The binder covers a helical surface of the target, where small and hydrophobic side chains lie between asparagines, histidines and charged residues. The target is a signal transduction histidine kinase dimerisation/phosphoacceptor domain-containing protein from Acidobacteriota, and the binder is a 112-residue nanobody. Every structure and outcome here is computed, and none is measured.

Target sequence: MTSSLAARPGVCRGNLDEQGSRVPADATDLTALFHRLNNQLGVILAHAELLQVRAGDEQSRSRASEVVRGALDALTTTREIREQWEGSRPSKE

Starting binder: EVQLVESGGGLVQAGGSLRLSCVASGIDYDSWQMAWYRQPPGNERDWVATILPDGSLYADSVKGRFTVSRDNAKNTLYLQMNSLEPEDTATYYCWDFWGQIWGQGTLVTVSS

Here is the predicted structure of the unmutated complex.
């Protein structure tokens, strides 16, 4: 008794339609994931900036500033990955 | 390519109001996040406000006086600035999280 690899749970199934089929959109899957990641980083950045302006002492301000920088770096890395992926898959047009 | 154009700045007396606009082109998703920053003369750029899919955050210095909003049909981010103070004098920039680019800025001068 064997199961096909396409039917196994856990194999890259983050972008499925309501029938469970893989959407033919590595671009669509990754585009939605990039938007979701950007949204998450944006929330982190915005709250870190709020903490930074509210900091009541130098240590708290320094920690908030490091989170701001880390979130900005992560946004940059995400954009770089996105642009490389987009450049490697022109057939999605 | 994402491009941002700010407008609506000008000279206003303290206590007055202005509405800034940031028209975005090249953005094709309605879940985009954007922020307003400002750079007072001779100073570094400061965070003002961020619009998120579920709400908005504001620096304490502007909370209650400024409101960020967007019109997806026009691809436009707004900053409504009320009860303006001379300390609000700055060049205001919008920033787009997706493209990670700045607009050219629009100058707001608040006279006492």
């Amino acid at each position: 008794m064997t199961s096909s690899l396409a039917a196994r749970p856990g194999v890259c199934r983050g972008n499925l339609d309501e029938q469970g089929s893989r959407v033919p959109a590595d671009a669509t899957d990754l585009t939605a994931l990039f938007h979701r990641l950007n949204n998450q980083l944006g929330v982190i950045l915005a709250h870190a900036e709020l903490l930074q302006v509210r900091a009541g002492d130098e240590q708290s301000r320094s920690r908030a500033s490091e989170v701001v920088r880390g979130a900005l770096d992560a946004l940059t890395t995400t954009r770089e990955i996105r642009e490389q992926w987009e450049g490697s898959r022109p057939s999605k047009e | 390519e994402v491009q941002l154009v700010e407008s609506g700045g000008g000279l206003v007396q303290a206590g007055g109001s202005l509405r800034l606009s940031c028209v975005a082109s090249g953005i094709d998703y309605d879940s985009w996040q954007m922020a307003w920053y400002r750079q007072p003369p001779g100073n570094e750029r400061d965070w003002v406000a961020t619009i998120l899919p579920d709400g908005s955050l504001y620096a304490d210095s502007v909370k209650g006086r400024f409101t960020v909003s967007r019109d997806n049909a026009k691809n436009t981010l707004y900053l409504q600035m009320n009860s303006l103070e001379p300390e609000d004098t700055a060049t205001y920039y919008c920033w787009d999280f997706w493209g990670q680019i700045w607009g050219q800025g629009t100058l707001v001068t608040v006279s006492s």

Numbering runs sequentially along each chain, without an antibody scheme. Each round edits the running best, initially the starting binder, in its binding loops: CDR1, CDR2 and CDR3.

Round 1 makes L57T and G99Q. Leu57 in CDR2 rests on the target's Ala46 and His47, while Gly99 in CDR3 grazes target Arg79 and Arg82. Would these edits leave the binder binding any differently from the running best?

Prediction: Yes, more weakly. Thr57 hardly reaches leucine's partners, Gln99 adds no firm contact, and binder Gln100 loses its hydrogen bond to target Thr76. Looser packing at 57 may contribute.

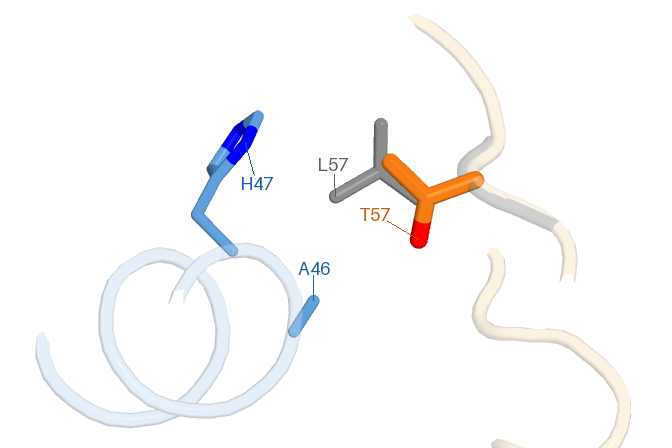
L57T beside target Ala46 and His47, with the old side chain gray, the new one orange and the target's residues blue. In every panel, a dashed line is a polar contact in that particular model; the text goes by what most predictions agree on, which may be fewer bonds.

Round 2 makes F97I and W98F in CDR3. Phe97 lies against target Gly42, Leu45 and Leu75, and Trp98 against target Phe34, His35, Asn38 and Arg82. Would this be considered an affinity-maturing change?

Prediction: No, it erodes affinity. Ile97 misses Leu45, Phe98 keeps only Asn38, and their backbone hydrogen bonds to Asn38 and Arg82 disappear. The smaller ring at 98 probably fills its patch less well.

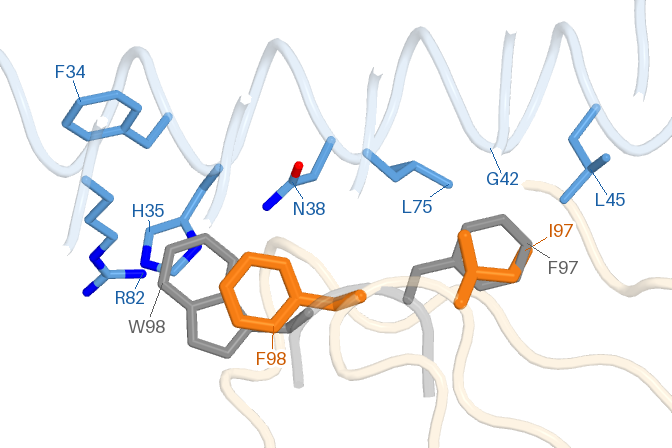
W98F and F97I with target Phe34, His35, Asn38, Gly42, Leu45, Leu75 and Arg82.

Round 3 combines Y29Q, L57M and W98H. Tyr29 in CDR1 has no lasting contact, Leu57 meets target Ala46 and His47, and Trp98 covers the patch around target Phe34. Do these edits strengthen binding?

Prediction: No, binding gets far weaker. The binder cannot be placed reliably, so its new contacts are unknown. Trading a broad indole for a small, polar imidazole is one plausible cause.

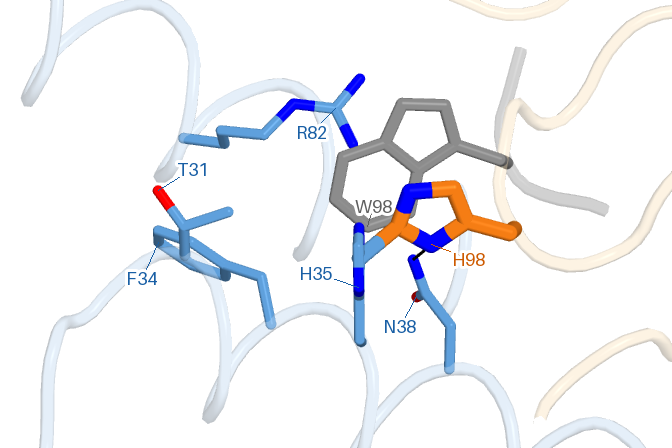
W98H with target Thr31, Phe34, His35, Asn38 and Arg82.

Round 4 makes T50P and L52M in CDR2. Both old residues touch target Ala46, and Leu52 also meets target Val43. Would the binder bind any differently?

Prediction: Yes, more weakly. Pro50 keeps Ala46, but Met52 holds only Val43. Hydrogen bonds to target Asn39, Glu49 and Thr76 vanish elsewhere, suggesting that the binder shifts, perhaps because proline constrains the backbone.

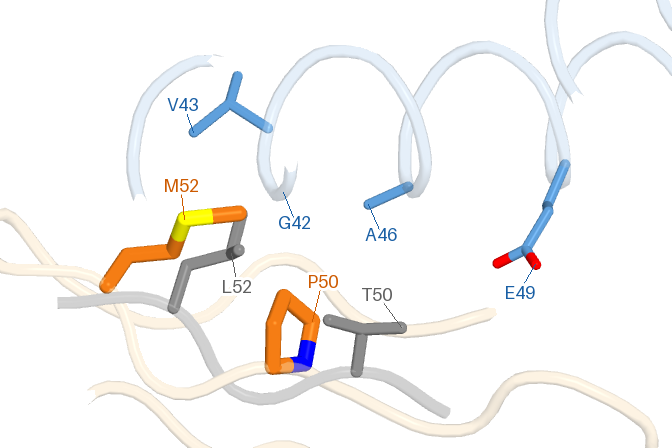
L52M and T50P with target Gly42, Val43, Ala46 and Glu49.

Round 5 pairs Y29I with F97P. Tyr29 has no stable partner, whereas Phe97 adds to its ring contacts a backbone hydrogen bond to target Asn38. Would this pair mature affinity?

Prediction: No, it erodes affinity severely, and no dependable binding arrangement emerges. Proline lacks a backbone NH and restricts loop shape, so it may distort CDR3.

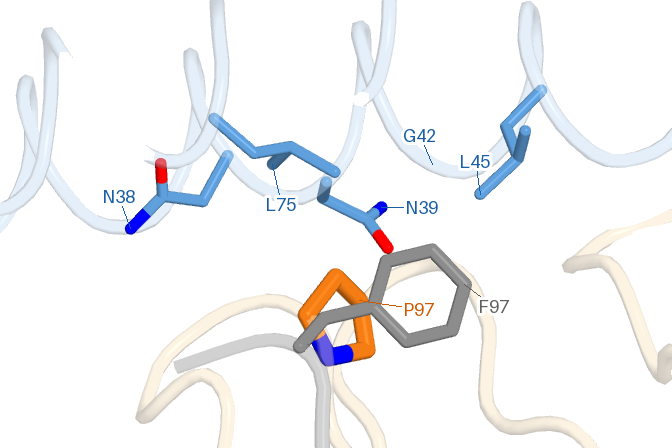
F97P with target Asn38, Asn39, Gly42, Leu45 and Leu75.

Round 6 makes Q33Y and W98Q. Gln33 in CDR1 hydrogen-bonds to the backbone of target Asn39, and Trp98 spans target Phe34, His35, Asn38 and Arg82. Does the pair strengthen binding?

Prediction: No, binding gets much weaker, and the binder's position becomes uncertain. Added bulk at 33, the lost aromatic surface at 98, or both could be responsible.

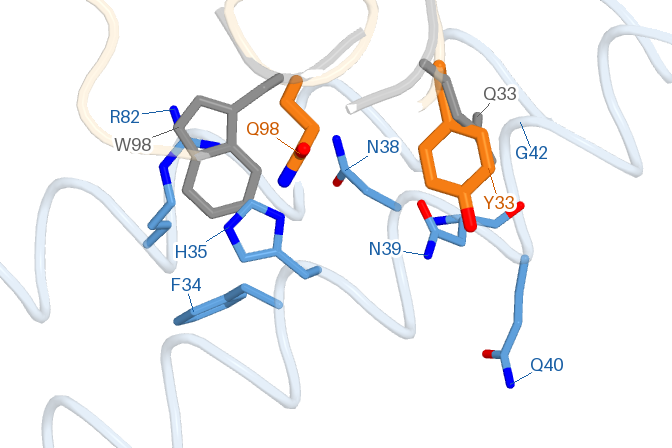
W98Q and Q33Y, laid onto the earlier design's pose, with target Phe34, His35, Asn38, Asn39 and Arg82.

Round 7 makes W98F and Q100I. Trp98 occupies the target's Phe34 patch, while Gln100 in CDR3 hydrogen-bonds to target Thr76, Arg79 and the backbone of Leu75. Would the binder hold the target any differently?

Prediction: Yes, more weakly. Phe98 keeps most of tryptophan's partners this time, and Ile100 touches Leu75 and Arg79, bonding to the latter through the backbone. Isoleucine's side chain cannot form hydrogen bonds, which may explain part of the loss.

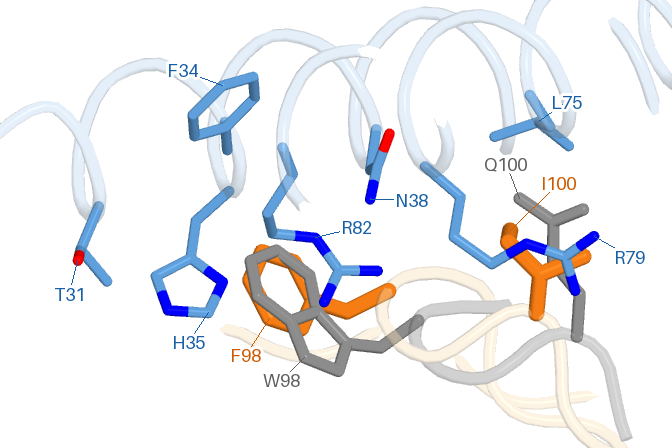
W98F and Q100I with target Phe34, His35, Asn38, Leu75, Arg79 and Arg82.

Round 8 makes L52I and L57R. Together, these CDR2 leucines cover target Val43, Ala46 and His47. Would this count as affinity maturation?

Prediction: No, affinity falls sharply, leaving no trustworthy model of the complex. A long, charged arginine probably suits this largely nonpolar patch poorly, though isoleucine's branching could also matter.

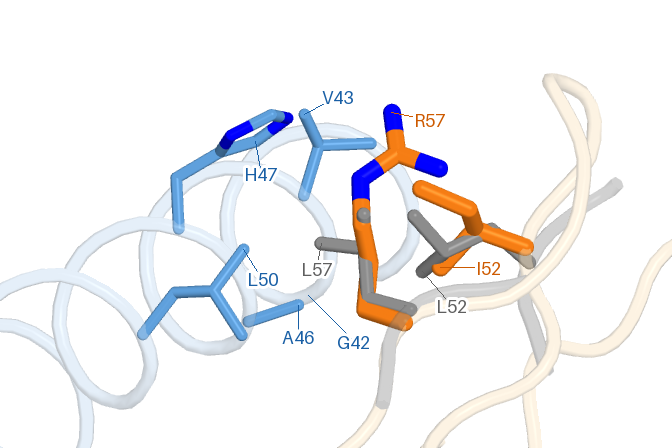
L57R and L52I with target Gly42, Val43, Ala46, His47 and Leu50.

Round 9 combines S31D, G99N and Q100Y. Ser31 in CDR1 skims target His35 and Asn39, Gly99 skims target Arg79 and Arg82, and Gln100 bonds to target Leu75, Thr76 and Arg79. Do these edits strengthen binding?

Prediction: No, binding gets weaker. Asp31 and Asn99 remain marginal, and Tyr100 retains only the Thr76 hydrogen bond. Its rigid ring seems unable to reproduce the contacts of a flexible amide.

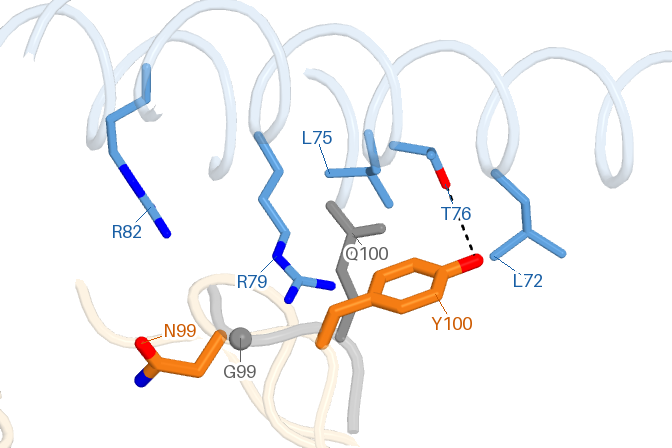
Q100Y and G99N with target Leu72, Leu75, Thr76, Arg79 and Arg82.

Round 10 makes Y29F and L57V. Tyr29 has no regular contact, and Leu57 leans on target Ala46 and His47. Would the binder bind any differently from the running best?

Prediction: Yes, more weakly. Phe29 stays unengaged, and Val57 keeps Ala46 while exchanging His47 for target Leu50. Binder Phe97 loses its backbone hydrogen bond to target Asn38, so the cost may be indirect.

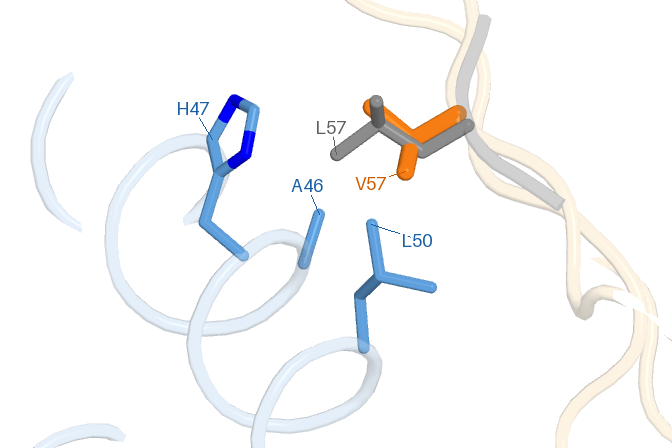
L57V with target Ala46, His47 and Leu50.

Round 11 makes S56T and F97Q. Ser56 in CDR2 has no persistent partner, while Phe97 covers target Gly42, Leu45 and Leu75. Would this be considered an affinity-maturing change?

Prediction: Yes, it matures affinity, and both edits enter the running best. Thr56 remains unengaged. Gln97 keeps Leu75 and hydrogen-bonds to the backbone of target Asn38, while binder Trp95 takes over Leu45. These gains may outweigh a lost hydrogen bond between binder Gln100 and target Arg79.

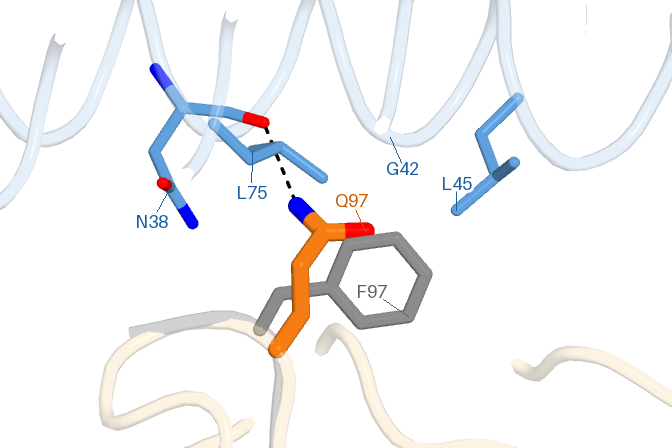
F97Q with target Asn38, Gly42, Leu45 and Leu75.

Round 12 makes Q33N and P53V. Gln33 touches and hydrogen-bonds to target Asn39, while Pro53 in CDR2 has no lasting contact. Does this pair strengthen binding?

Prediction: Yes, it strengthens binding, and both edits are carried forward. Asn33 only brushes target Asn38, Asn39 and Gly42, Val53 brushes Asn39, and binder Leu52 gains contact with Gly42. With hydrogen bonds lost, the contacts do not readily explain the improvement.

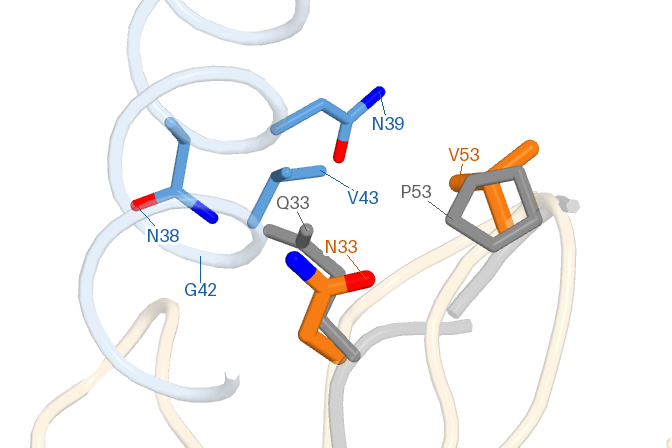
Q33N and P53V with target Asn38, Asn39, Gly42 and Val43.

Round 13 makes L57A and G99L. Leu57 now sits against target Ala46, His47 and Leu50, and Gly99 just reaches target Arg79 and Arg82. Would the binder bind any differently?

Prediction: Yes, far more weakly. Ala57 keeps only Leu50, and Leu99 gains nothing. Binder Tyr37 and Thr50 also lose their packing against target Glu49 and Ala46, respectively. A lone methyl group at 57 may be too small to support this region.

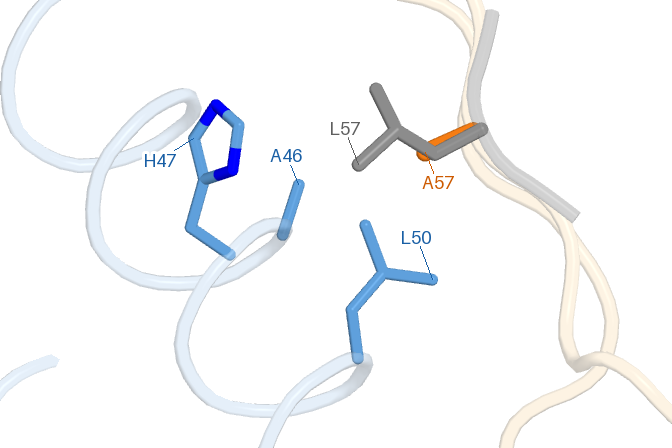
L57A with target Ala46, His47 and Leu50.

Round 14 combines W32N, L57V and Q97G. Trp32 in CDR1 has no stable partner, Leu57 covers target Ala46, His47 and Leu50, and Gln97 engages target Asn38 and Leu75. Would these edits mature affinity?

Prediction: Yes, affinity rises, and all three join the running best. Val57 holds Ala46 and Leu50, while Asn32 and Gly97 make only glancing contact. Binder Asn33, Val53 and Trp95 settle against target Gly42, Asn39 and Leu75, respectively, although binder Trp47 loses its hydrogen bond to target Glu49. Removing bulk may let neighbors fit closer. L57V also appears in the setback of round 10, so it cannot be credited alone.

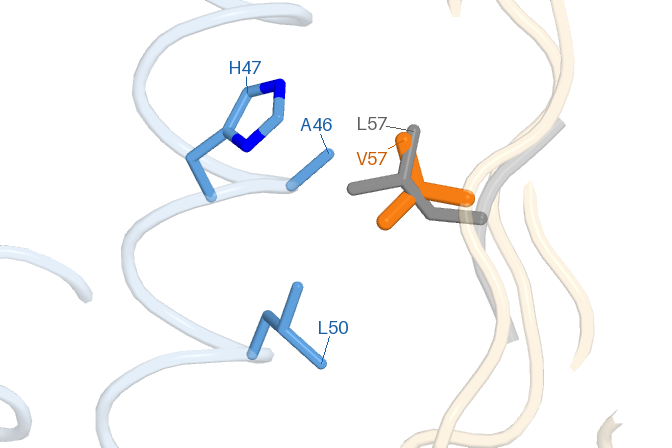
L57V beside target Ala46, His47 and Leu50.

Round 15 makes N32I and W98Y. Asn32 lightly touches target Asn39, and Trp98 still lies on target Phe34, His35, Asn38 and Arg82. Do these edits strengthen binding?

Prediction: No, binding gets weaker. Ile32 has no regular contact, while Tyr98 keeps all of tryptophan's partners. The contacts explain little, though tyrosine's smaller ring may cover them less fully.

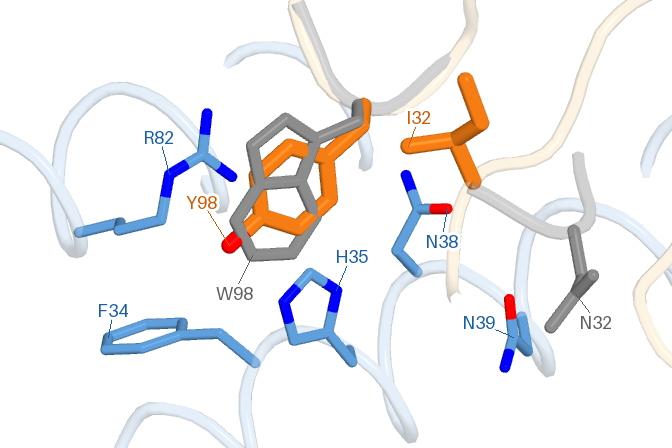
W98Y and N32I with target Phe34, His35, Asn38, Asn39 and Arg82.

Round 16 makes L52Y and G97T. Leu52 rests on target Gly42 and Val43, and Gly97 grazes target Asn38 and Leu75. Would the binder hold the target any differently?

Prediction: Yes, more weakly. Tyr52 gives up Gly42 and hydrogen-bonds to target His47, and Thr97 presses against Asn38 and Leu75. More hydrogen bonds form elsewhere, but packing against target Asn39 and Thr76 is lost. The larger side chains may disturb a close fit.

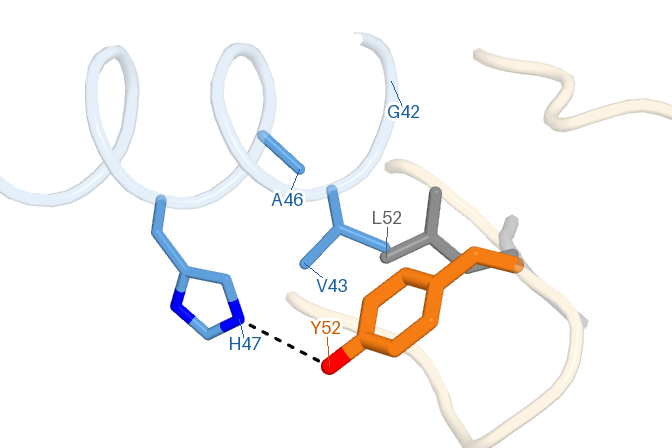
L52Y with target Gly42, Val43, Ala46 and His47.

Round 17 makes N33Y and T50R. Asn33 hydrogen-bonds to target Asn38 and lies over target Gly42, while Thr50 touches target Ala46. Would this count as affinity maturation?

Prediction: No, it erodes affinity greatly, and the binder finds no reliable placement. Glycine and alanine let a partner approach a helix closely, probably leaving too little room for such large replacements.

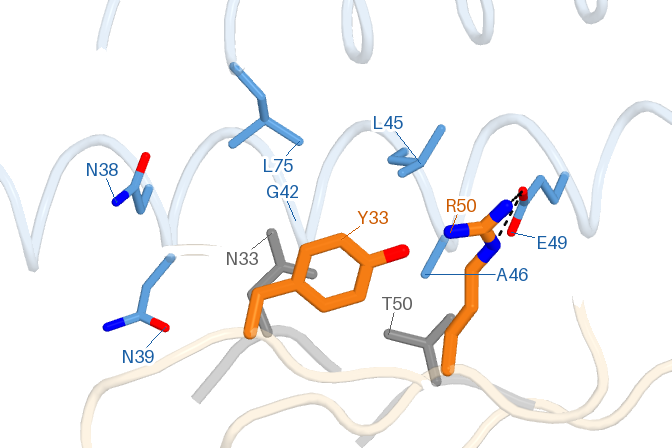
N33Y and T50R with target Asn38, Asn39, Gly42, Leu45, Ala46, Glu49 and Leu75.

Round 18 makes D28Q and N33L in CDR1. Asp28 skims target His35, and Asn33 engages target Asn38 and Gly42. Does the pair strengthen binding?

Prediction: No, binding stays about the same, and the running best is unchanged. Gln28 has no lasting contact. Leu33 loses the Asn38 hydrogen bonds but touches Gly42 and target Leu75, whose backbone gains a hydrogen bond with binder Gln100. The gains and losses may cancel.

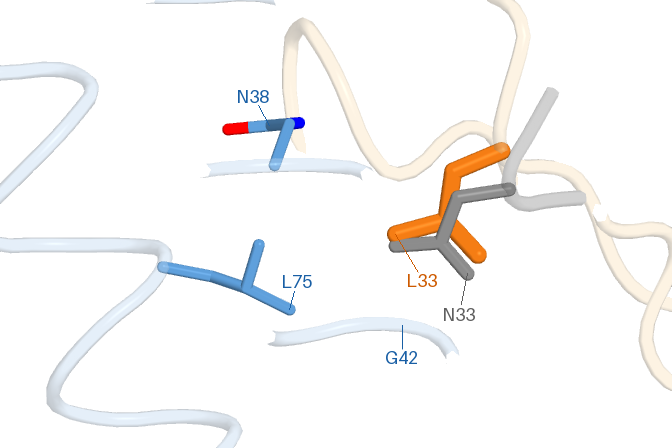
N33L with target Asn38, Gly42 and Leu75.

The overall best is the design from round 14, predicted to bind far better than the start and with a confidently modelled interface. Relative to the start, it carries W32N, Q33N, P53V, S56T, L57V and F97G.

Final binder: EVQLVESGGGLVQAGGSLRLSCVASGIDYDSNNMAWYRQPPGNERDWVATILVDGTVYADSVKGRFTVSRDNAKNTLYLQMNSLEPEDTATYYCWDGWGQIWGQGTLVTVSS

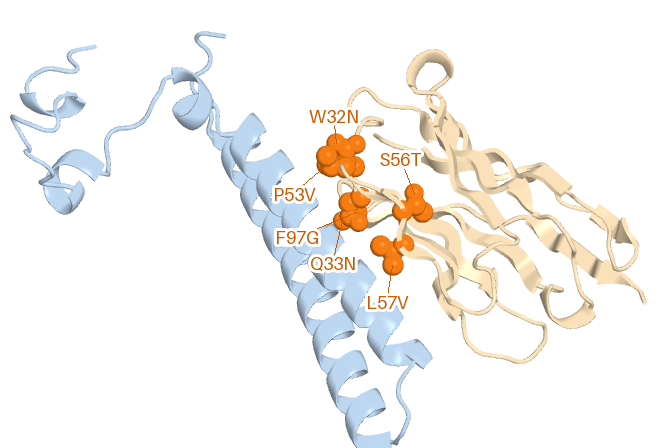
The whole final complex, with the target pale blue, the binder pale orange and the side chains that differ from the start as orange spheres.

Against this target, the predictions favor a CDR3 with Trp98 on the target's Phe34, His35, Asn38 and Arg82, Trp95 on its Leu45, Leu72 and Leu75, and Gln100 offering an amide to its Thr76. Binder position 97 needs no ring and can be glycine. Along the target helix from Gly42 to Leu50, they favor modest, uncharged binder side chains: Thr50, Leu52, valine or leucine at 57, and asparagine or leucine at 33. In the binder's framework, Tyr37 and Trp47 meet target Glu49, and Asp60 forms a salt bridge with target Arg54, although these three, like Trp95, are never varied.

Because every round combines edits, blame for any single residue is tentative. Even so, the predictions favor avoiding smaller replacements for binder Trp98, isoleucine or tyrosine at 100, proline at 50 or 97, alanine or threonine at 57, arginine at 50 or 57, and tyrosine at 33 or 52.